Interviewer: The target is a DUF2536 domain-containing protein: MSIQLERIEDKVECFEATSFKELEQRINEKIDVNKALLLEVAQVNHHVYPHFKTGQPIYTAVVHFKAKQL

The starting antibody Fv is: VH: EVQLVESGGGVVQPGGSLRLSCAASGFKINKYEMHWVRQAPGKGLEWVSVIFTYGDTKYYADSVKGRFSISRDDSKNSLYLQMNSLRTEDTALYYCAKGGKDETKGGYSFLFVMGVWGQGTTVTVSS VL: QSVLTQPPSASGTPGQRVTISCSGSSSKTGVLIVNWYQQLPGTAPKLLIYSNNNRPSGVPDRFSGSKSGTSASLAISGLQSEDEADYYCAAISITTFFVFGGGTKLTVL

Modelled complex:
Amino acid sequence: MSIQLERIEDKVECFEATSFKELEQRINEKIDVNKALLLEVAQVNHHVYPHFKTGQPIYTAVVHFKAKQL
Amino acid sequence: EVQLVESGGGVVQPGGSLRLSCAASGFKINKYEMHWVRQAPGKGLEWVSVIFTYGDTKYYADSVKGRFSISRDDSKNSLYLQMNSLRTEDTALYYCAKGGKDETKGGYSFLFVMGVWGQGTTVTVSS
Amino acid sequence: QSVLTQPPSASGTPGQRVTISCSGSSSKTGVLIVNWYQQLPGTAPKLLIYSNNNRPSGVPDRFSGSKSGTSASLAISGLQSEDEADYYCAAISITTFFVFGGGTKLTVL
Repeated sequence: MSIQLERIEDKVECFEATSFKELEQRINEKIDVNKALLLEVAQVNHHVYPHFKTGQPIYTAVVHFKAKQL
Repeated sequence: EVQLVESGGGVVQPGGSLRLSCAASGFKINKYEMHWVRQAPGKGLEWVSVIFTYGDTKYYADSVKGRFSISRDDSKNSLYLQMNSLRTEDTALYYCAKGGKDETKGGYSFLFVMGVWGQGTTVTVSS
Repeated sequence: QSVLTQPPSASGTPGQRVTISCSGSSSKTGVLIVNWYQQLPGTAPKLLIYSNNNRPSGVPDRFSGSKSGTSASLAISGLQSEDEADYYCAAISITTFFVFGGGTKLTVL
């Protein structure tokens, strides 16, 4: 018989950083926190685009965290 | 030597505000999750809030959400707790605590391991 | 109902082995990873056990932790008078994020 977690459901988190290294570090911190809450990464989408005022690159990610089945 | 020293406690009326400070030494505060934990007189420990290393990830206990705000100043190596709309049930000794543990290991199994605590600062909310 | 349930008190005599339980709920704790804290009278809490069964430096080996399913246990062998303290388990809670148990007051008779 599987155990249903009381309040664990899929979630999407968005990340923005000014460098690739910072983006990676932000995502990895959230992976660690969410793993303890029985969420695992299902998908990562990444884009880089210019900041609308300065033109500097903005590194973004949208991460889908999927509820882990027990 | 790793140390945490809380300050800013005092006596305040219900509905009032206080700002607690926690000065860290012996480590860089932005490298670890940092916590506030409180203990009402004669009661057990109650976790209050956490701020993670990048500072934009914060969590609060339901009992304080919307009234308390955790923040830090990396240049002063200090953690803060802004407490607004204070209630009598907020009366407690407030500790700050350093998250993480032994530098030889990482990953989620070491999250919320509060290895270093301050001495606490007392907040009394009374009419 | 507390996410982590501890007995409010425990007792033993010097030299005995005492265990303190910490019961979680699988629907509220998810992966149960338990830390234990000791609080001597009038002092700040001190980390005693982390990640279920690991001792930090400076904690005597007579303190041990274990976990089975949604229950965790702190064992103190060779009980000493200085072990008289409050003991708290703590874990991640998926409903409230982080939680301490209610605490157990250990009396050494």

Where does it sit?

Designer: With each chain numbered sequentially, VH meets a helical stretch of the target from Gln25 to Ala36. VL reaches target Leu37 and Leu38 and the loop residues Leu5, Glu6 and Ile8. All structures and binding effects here are predictions from computer-built interfaces, not measurements.

Interviewer: What happens with VH T57P and VL S26T?

Designer: Predicted affinity decreases sharply, so the starting design remains the current lead. VH Thr57 in CDR-H2 rests against target Lys30, while VL Ser26 in CDR-L1 only grazes Ile3 and Leu5. The variant has no reliable pose. Proline removes a backbone NH and restricts the loop, which may be the trouble, though the mutations aren't separated.

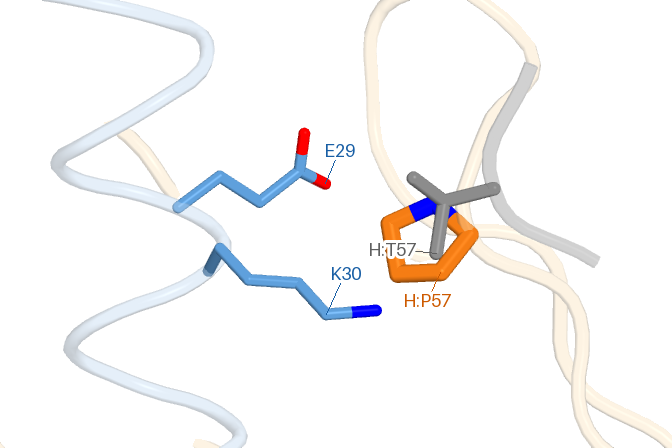
VH T57P is shown by target Glu29 and Lys30, with the old side chain gray, the new one orange and target residues blue. Here and below, any dashes link polar atoms that lie close in one sampled model; some don't hold up in repeat predictions, and the text doesn't count them.

Interviewer: And VH D56F with VH G106K?

Designer: The modelled interaction gets stronger, and this becomes the current lead. In CDR-H2, Asp56 forms a salt bridge with target Arg26. Phe56 instead lies against Glu22, Gln25, Arg26 and Glu29, whose side-chain carbons can support a ring despite their polar tips.

The pose shifts, and the backbones of VH Tyr54, Gly55 and Phe56 now hydrogen-bond to target Glu29. VH Thr53 loses its bonds to Glu29, and Tyr54 its bond to Gln25. Position 106 in CDR-H3 has no consistent contact before or after, so phenylalanine is the likelier contributor, but both mutations carry forward.

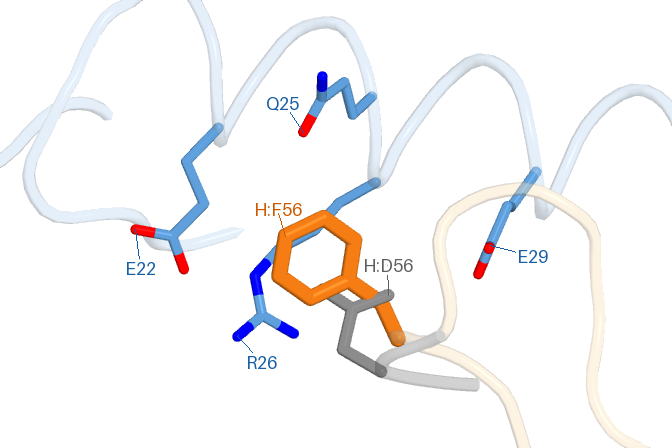
VH D56F is shown with target Glu22, Gln25, Arg26 and Glu29, the old binder overlaid on the new pose.

Interviewer: How about VH F56E with VL T29N?

Designer: That is a far poorer predicted binder, with no dependable pose. Glutamate replaces the ring with a negative charge near target Glu22 and Glu29. The earlier aspartate supports a pose, though, so charge alone is an incomplete explanation. VL Thr29 in CDR-L1 has no lasting contact to lose.

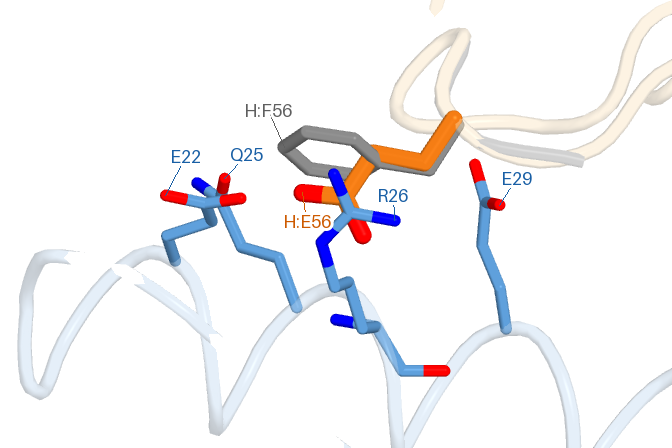
VH F56E is overlaid on the earlier pose beside target Glu22, Gln25, Arg26 and Glu29.

Interviewer: What does VH F56K do alongside VH K101R?

Designer: The predicted effect is strongly negative, and the variant can't be placed with confidence. Lysine might suit the target's glutamates, but it lacks the flat ring and would approach Arg26. VH Lys101 in CDR-H3 has a salt bridge with target Asp32, and arginine keeps the charge but changes its shape. Either mutation could be responsible.

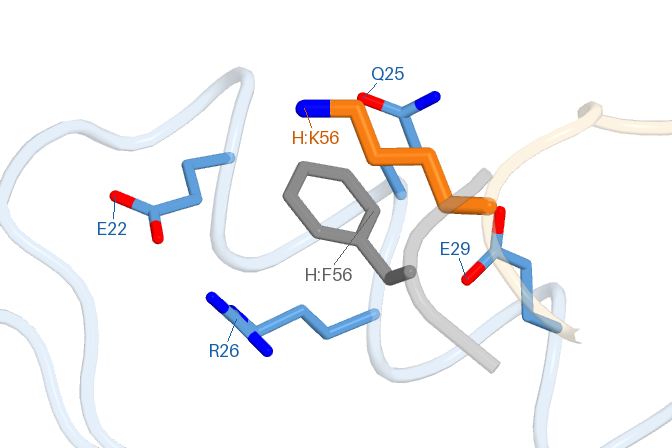
VH F56K is shown beside target Glu22, Gln25, Arg26 and Glu29.

Interviewer: What about VL L32K and VL I94A?

Designer: They are predicted to be harmless, but the current lead stays. Leu32 in CDR-L1 touches target Ile8 and Leu37, and Ile94 in CDR-L3 touches Ile8. Their replacements only brush Glu6 and Leu37, respectively. The pose moves and VH Tyr108 gains contact with target Lys35, perhaps offsetting the lost hydrophobic packing.

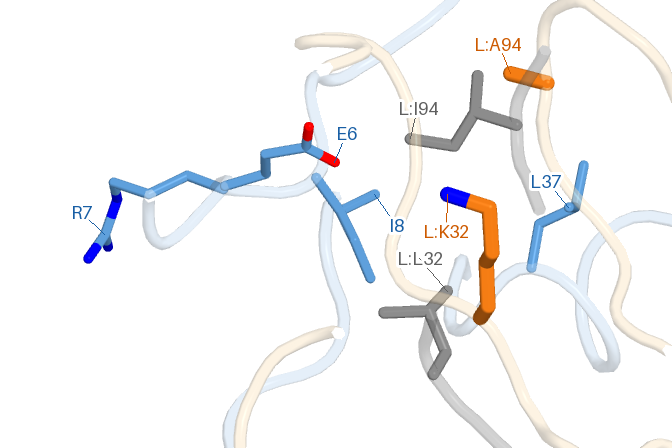
VL L32K and I94A are shown near target Glu6, Arg7, Ile8 and Leu37.

Interviewer: And VL K28R with VL T95R?

Designer: Predicted affinity is essentially unchanged, so neither is kept. Lys28 in CDR-L1 skims the target from Ile3 to Glu6, whereas Arg28 settles against Ile8. Position 95 in CDR-L3 hardly reaches Glu6 with either side chain, so the added charge finds no salt bridge. As the pose adjusts, VL Ile92 gains packing on target Ala36 and VH Phe56 loses it on Glu29.

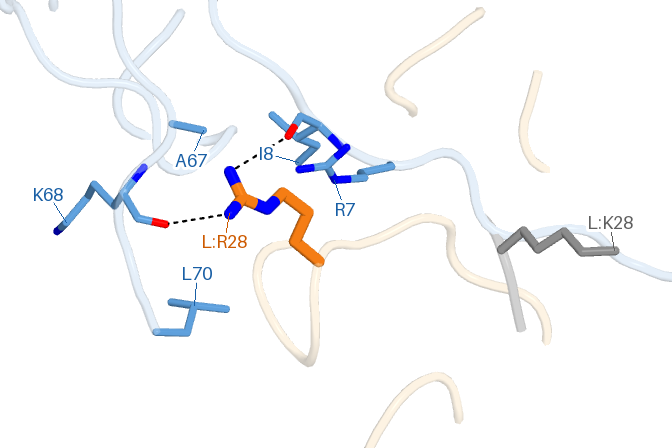
VL K28R is shown near target Arg7, Ile8 and Lys68, the old binder overlaid on the new pose.

Interviewer: What comes of VH Y54S and VH F56Y?

Designer: The modelled interaction gets much weaker, leaving no trustworthy pose. Tyr54 in CDR-H2 covers target Gln25 and Glu29, and serine is probably too small to do so. Tyrosine at 56 keeps a ring but adds a hydroxyl that needs room. This step can't tell us whether it would be tolerated alone.

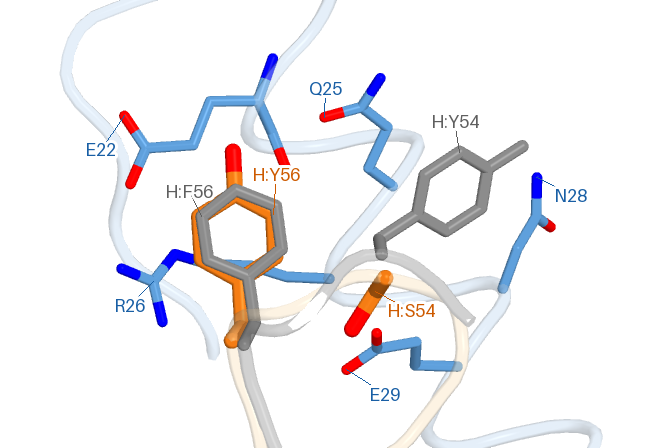
VH Y54S and F56Y are overlaid on the earlier pose near target Glu22, Gln25, Arg26 and Glu29.

Interviewer: How do VH G55Y and VL L32M fare?

Designer: They are predicted to be very harmful, and no convincing pose emerges. The backbone of VH Gly55 bonds to target Glu29. Glycine permits turns that other residues resist, so tyrosine may distort or crowd CDR-H2. Methionine at VL 32 seems the milder change, staying hydrophobic where leucine meets target Ile8 and Leu37.

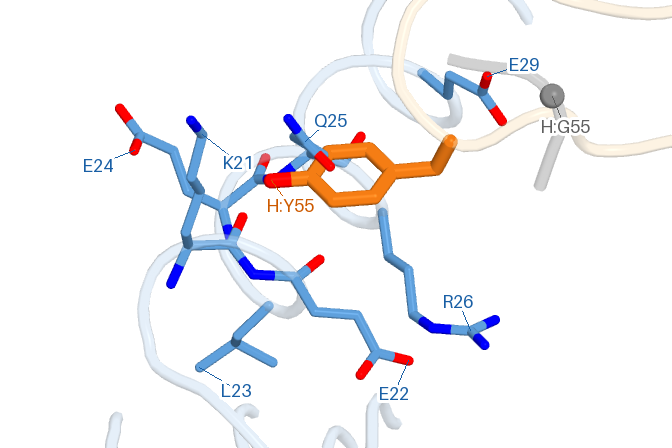
VH G55Y is overlaid on the earlier pose near target Glu22, Gln25, Arg26 and Glu29.

Interviewer: And VH Y54L with VL T95Q?

Designer: Predicted affinity decreases. Leu54 keeps tyrosine's packing on target Gln25 and Glu29 and its backbone bond, while VL Gln95 makes fuller contact with Glu6 than threonine does. But the pose shifts, and packing is lost between VH Phe56 and target Glu29, and between VH Leu111 and Asp32. A branched side chain may seat the loop less well than a ring.

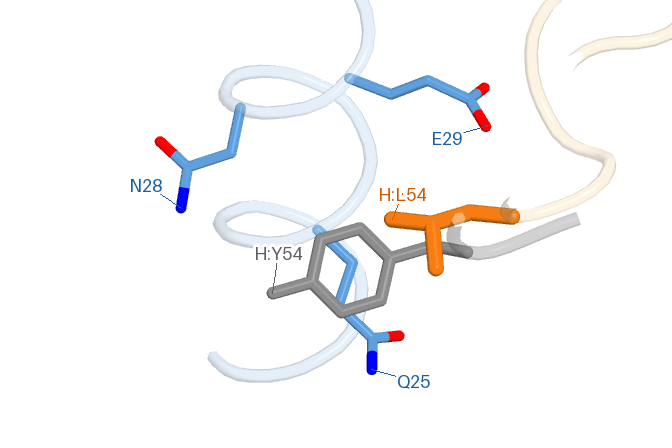
VH Y54L is shown with target Gln25, Asn28 and Glu29.

Interviewer: What about VH Y59L and VL T95K?

Designer: The predicted effect is neutral, and the current lead holds. Tyr59 in CDR-H2 touches target Val33, while Leu59 makes no regular contact. VL Lys95 loses threonine's faint touch on Glu6. In the shifted pose, VH Leu111 and Phe112 lose packing on target Asp32 and Ala36, and VH Glu33 nears the like-charged Asp32. These contacts don't explain why the prediction holds up.

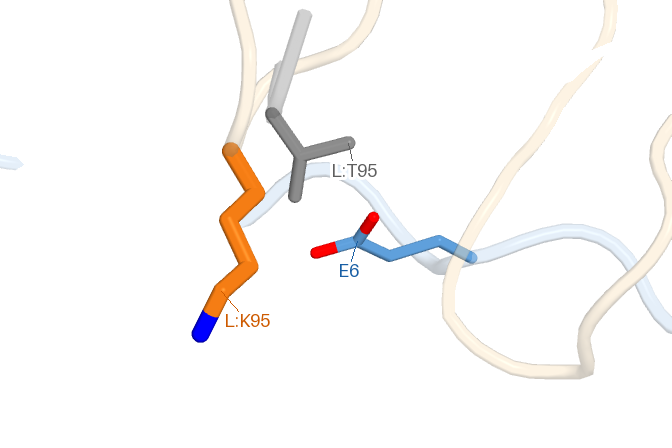
VL T95K is shown with target Glu6.

Interviewer: What follows from VH T53K and VL K28Y?

Designer: This is a better predicted binder and becomes the current lead. VL Tyr28 lies against target Leu5, where lysine makes only glancing contacts, and a ring plausibly suits that hydrophobic side chain. In CDR-H2, Thr53 grazes target Glu29, and Lys53 grazes both Glu29 and Asp32. Its charge may complement them, although no salt bridge appears.

The pose moves too. VL Val31 gains packing on target Ile8 and Leu37, and VL Ile33 on Leu38, while VH Phe56 loses its packing on Glu29. Both mutations are kept, and neither can take sole credit.

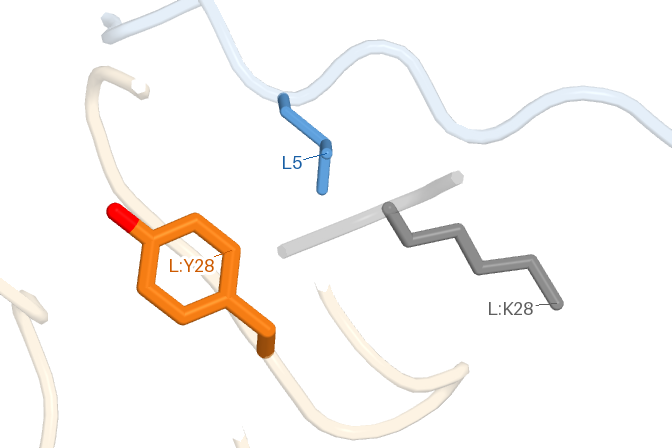
VL K28Y is shown with target Leu5, the old binder overlaid on the new pose.

Interviewer: And VH F56G with VL F97A?

Designer: Predicted affinity decreases steeply, and the pose becomes uncertain. Two rings go at once: VH Phe56 against target Glu22, Gln25 and Arg26, and VL Phe97 in CDR-L3 against Val33. Glycine and alanine probably leave those surfaces uncovered.

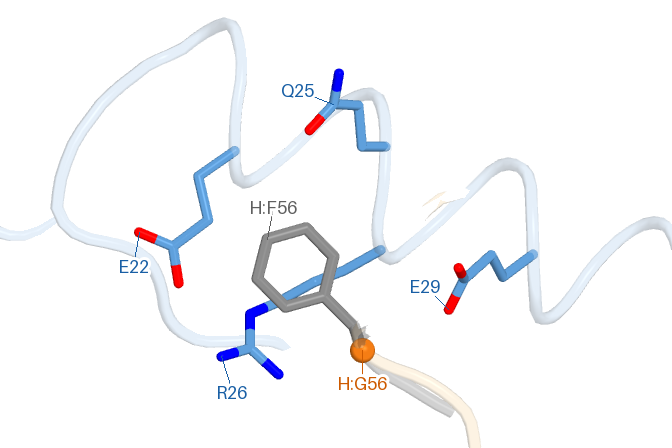
VH F56G is overlaid on the earlier pose beside target Glu22, Gln25, Arg26 and Glu29.

Interviewer: What do VH Y54D and VH D102Y bring?

Designer: The modelled interaction gets far weaker, with no credible pose. Aspartate removes the ring on target Gln25 and Glu29 and would bring a negative charge beside that glutamate. VH Asp102 in CDR-H3 has no stable contact, which points toward position 54 without proving it.

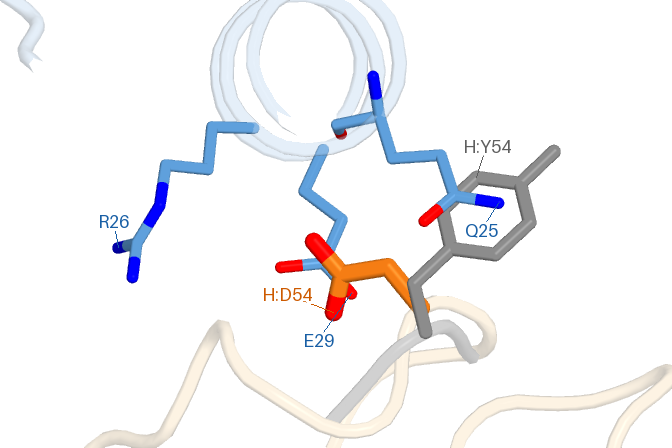
VH Y54D is overlaid on the earlier pose near target Gln25, Arg26 and Glu29.

Interviewer: How about VL Y28F and VL V31R?

Designer: Predicted affinity stays about level, so they aren't adopted. Phe28 doesn't hold tyrosine's contact with target Leu5. Also in CDR-L1, Val31 touches Ile8, Leu37 and Leu38. The longer Arg31 keeps Ile8 and Leu38, trades Leu37 for Leu70, and hydrogen-bonds to the backbone of target Lys68. Gains and losses may cancel.

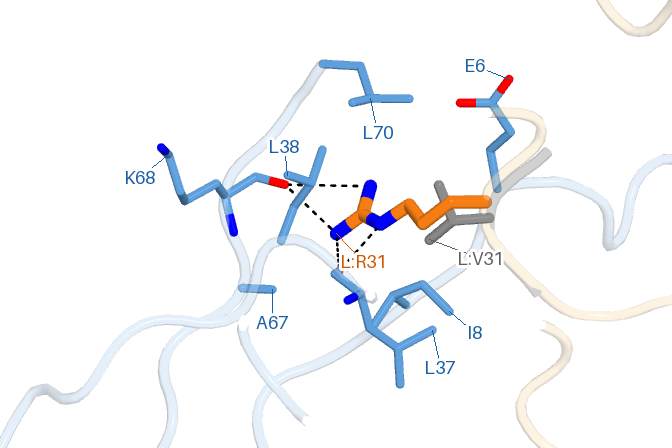
VL V31R is shown with target Ile8, Leu37, Leu38, Lys68 and Leu70.

Interviewer: And VH T57V with VH F112W?

Designer: The predicted effect is negative. Val57 keeps threonine's packing on target Glu29 and Lys30 and its backbone bond, but has no hydroxyl for the side-chain bond to Glu29. In CDR-H3, Trp112 touches Ala36 just as phenylalanine does. VH Lys53 gains a backbone bond to Glu29 and VL Ile94 gains contact with Leu37, yet the missing hydroxyl or the bulkier ring apparently costs more.

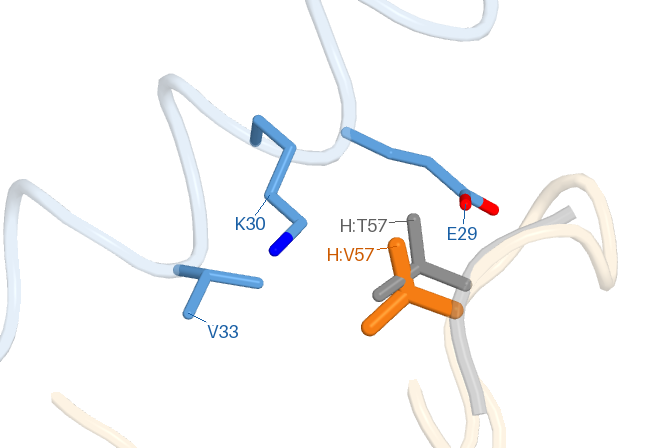
VH T57V is shown with target Glu29, Lys30 and Val33.

Interviewer: Which design comes out best overall?

Designer: The one with VH T53K, D56F and G106K plus VL K28Y, a far better predicted binder than the start, with a confidently modelled interface: VH: EVQLVESGGGVVQPGGSLRLSCAASGFKINKYEMHWVRQAPGKGLEWVSVIFKYGFTKYYADSVKGRFSISRDDSKNSLYLQMNSLRTEDTALYYCAKGGKDETKKGYSFLFVMGVWGQGTTVTVSS VL: QSVLTQPPSASGTPGQRVTISCSGSSSYTGVLIVNWYQQLPGTAPKLLIYSNNNRPSGVPDRFSGSKSGTSASLAISGLQSEDEADYYCAAISITTFFVFGGGTKLTVL

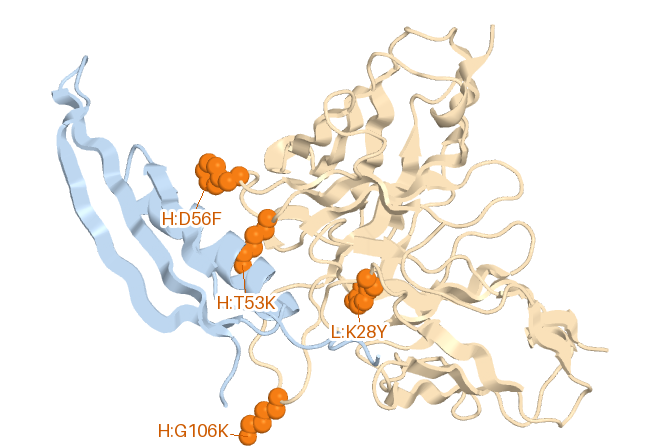
The final complex shows the target in pale blue, the binder in pale orange and side chains that differ from the start as orange spheres.

Interviewer: So what does this target want from a binder?

Designer: The predictions favor a CDR-H2 loop that grips target Glu29 through the backbone of VH 54 to 57 and the hydroxyl of Thr57. They favor tyrosine at 54, glycine at 55 and phenylalanine at 56, with the rings lying along the helix from Glu22 to Glu29.

Hydrophobic contacts make up most of the rest. VH Phe52, VH Tyr59 and VL Phe97 meet target Val33, VH Phe112 meets Ala36, and VL Tyr28, Val31 and their neighbours cover Leu5, Ile8, Leu37 and Leu38. That VL surface appears more forgiving, and positive charge at VL 95 brings no predicted gain.

The predictions argue against small or charged replacements at VH 54 and 56, bulk at 55, and proline or valine at 57. Since every step pairs two mutations, these single-position preferences remain inferences.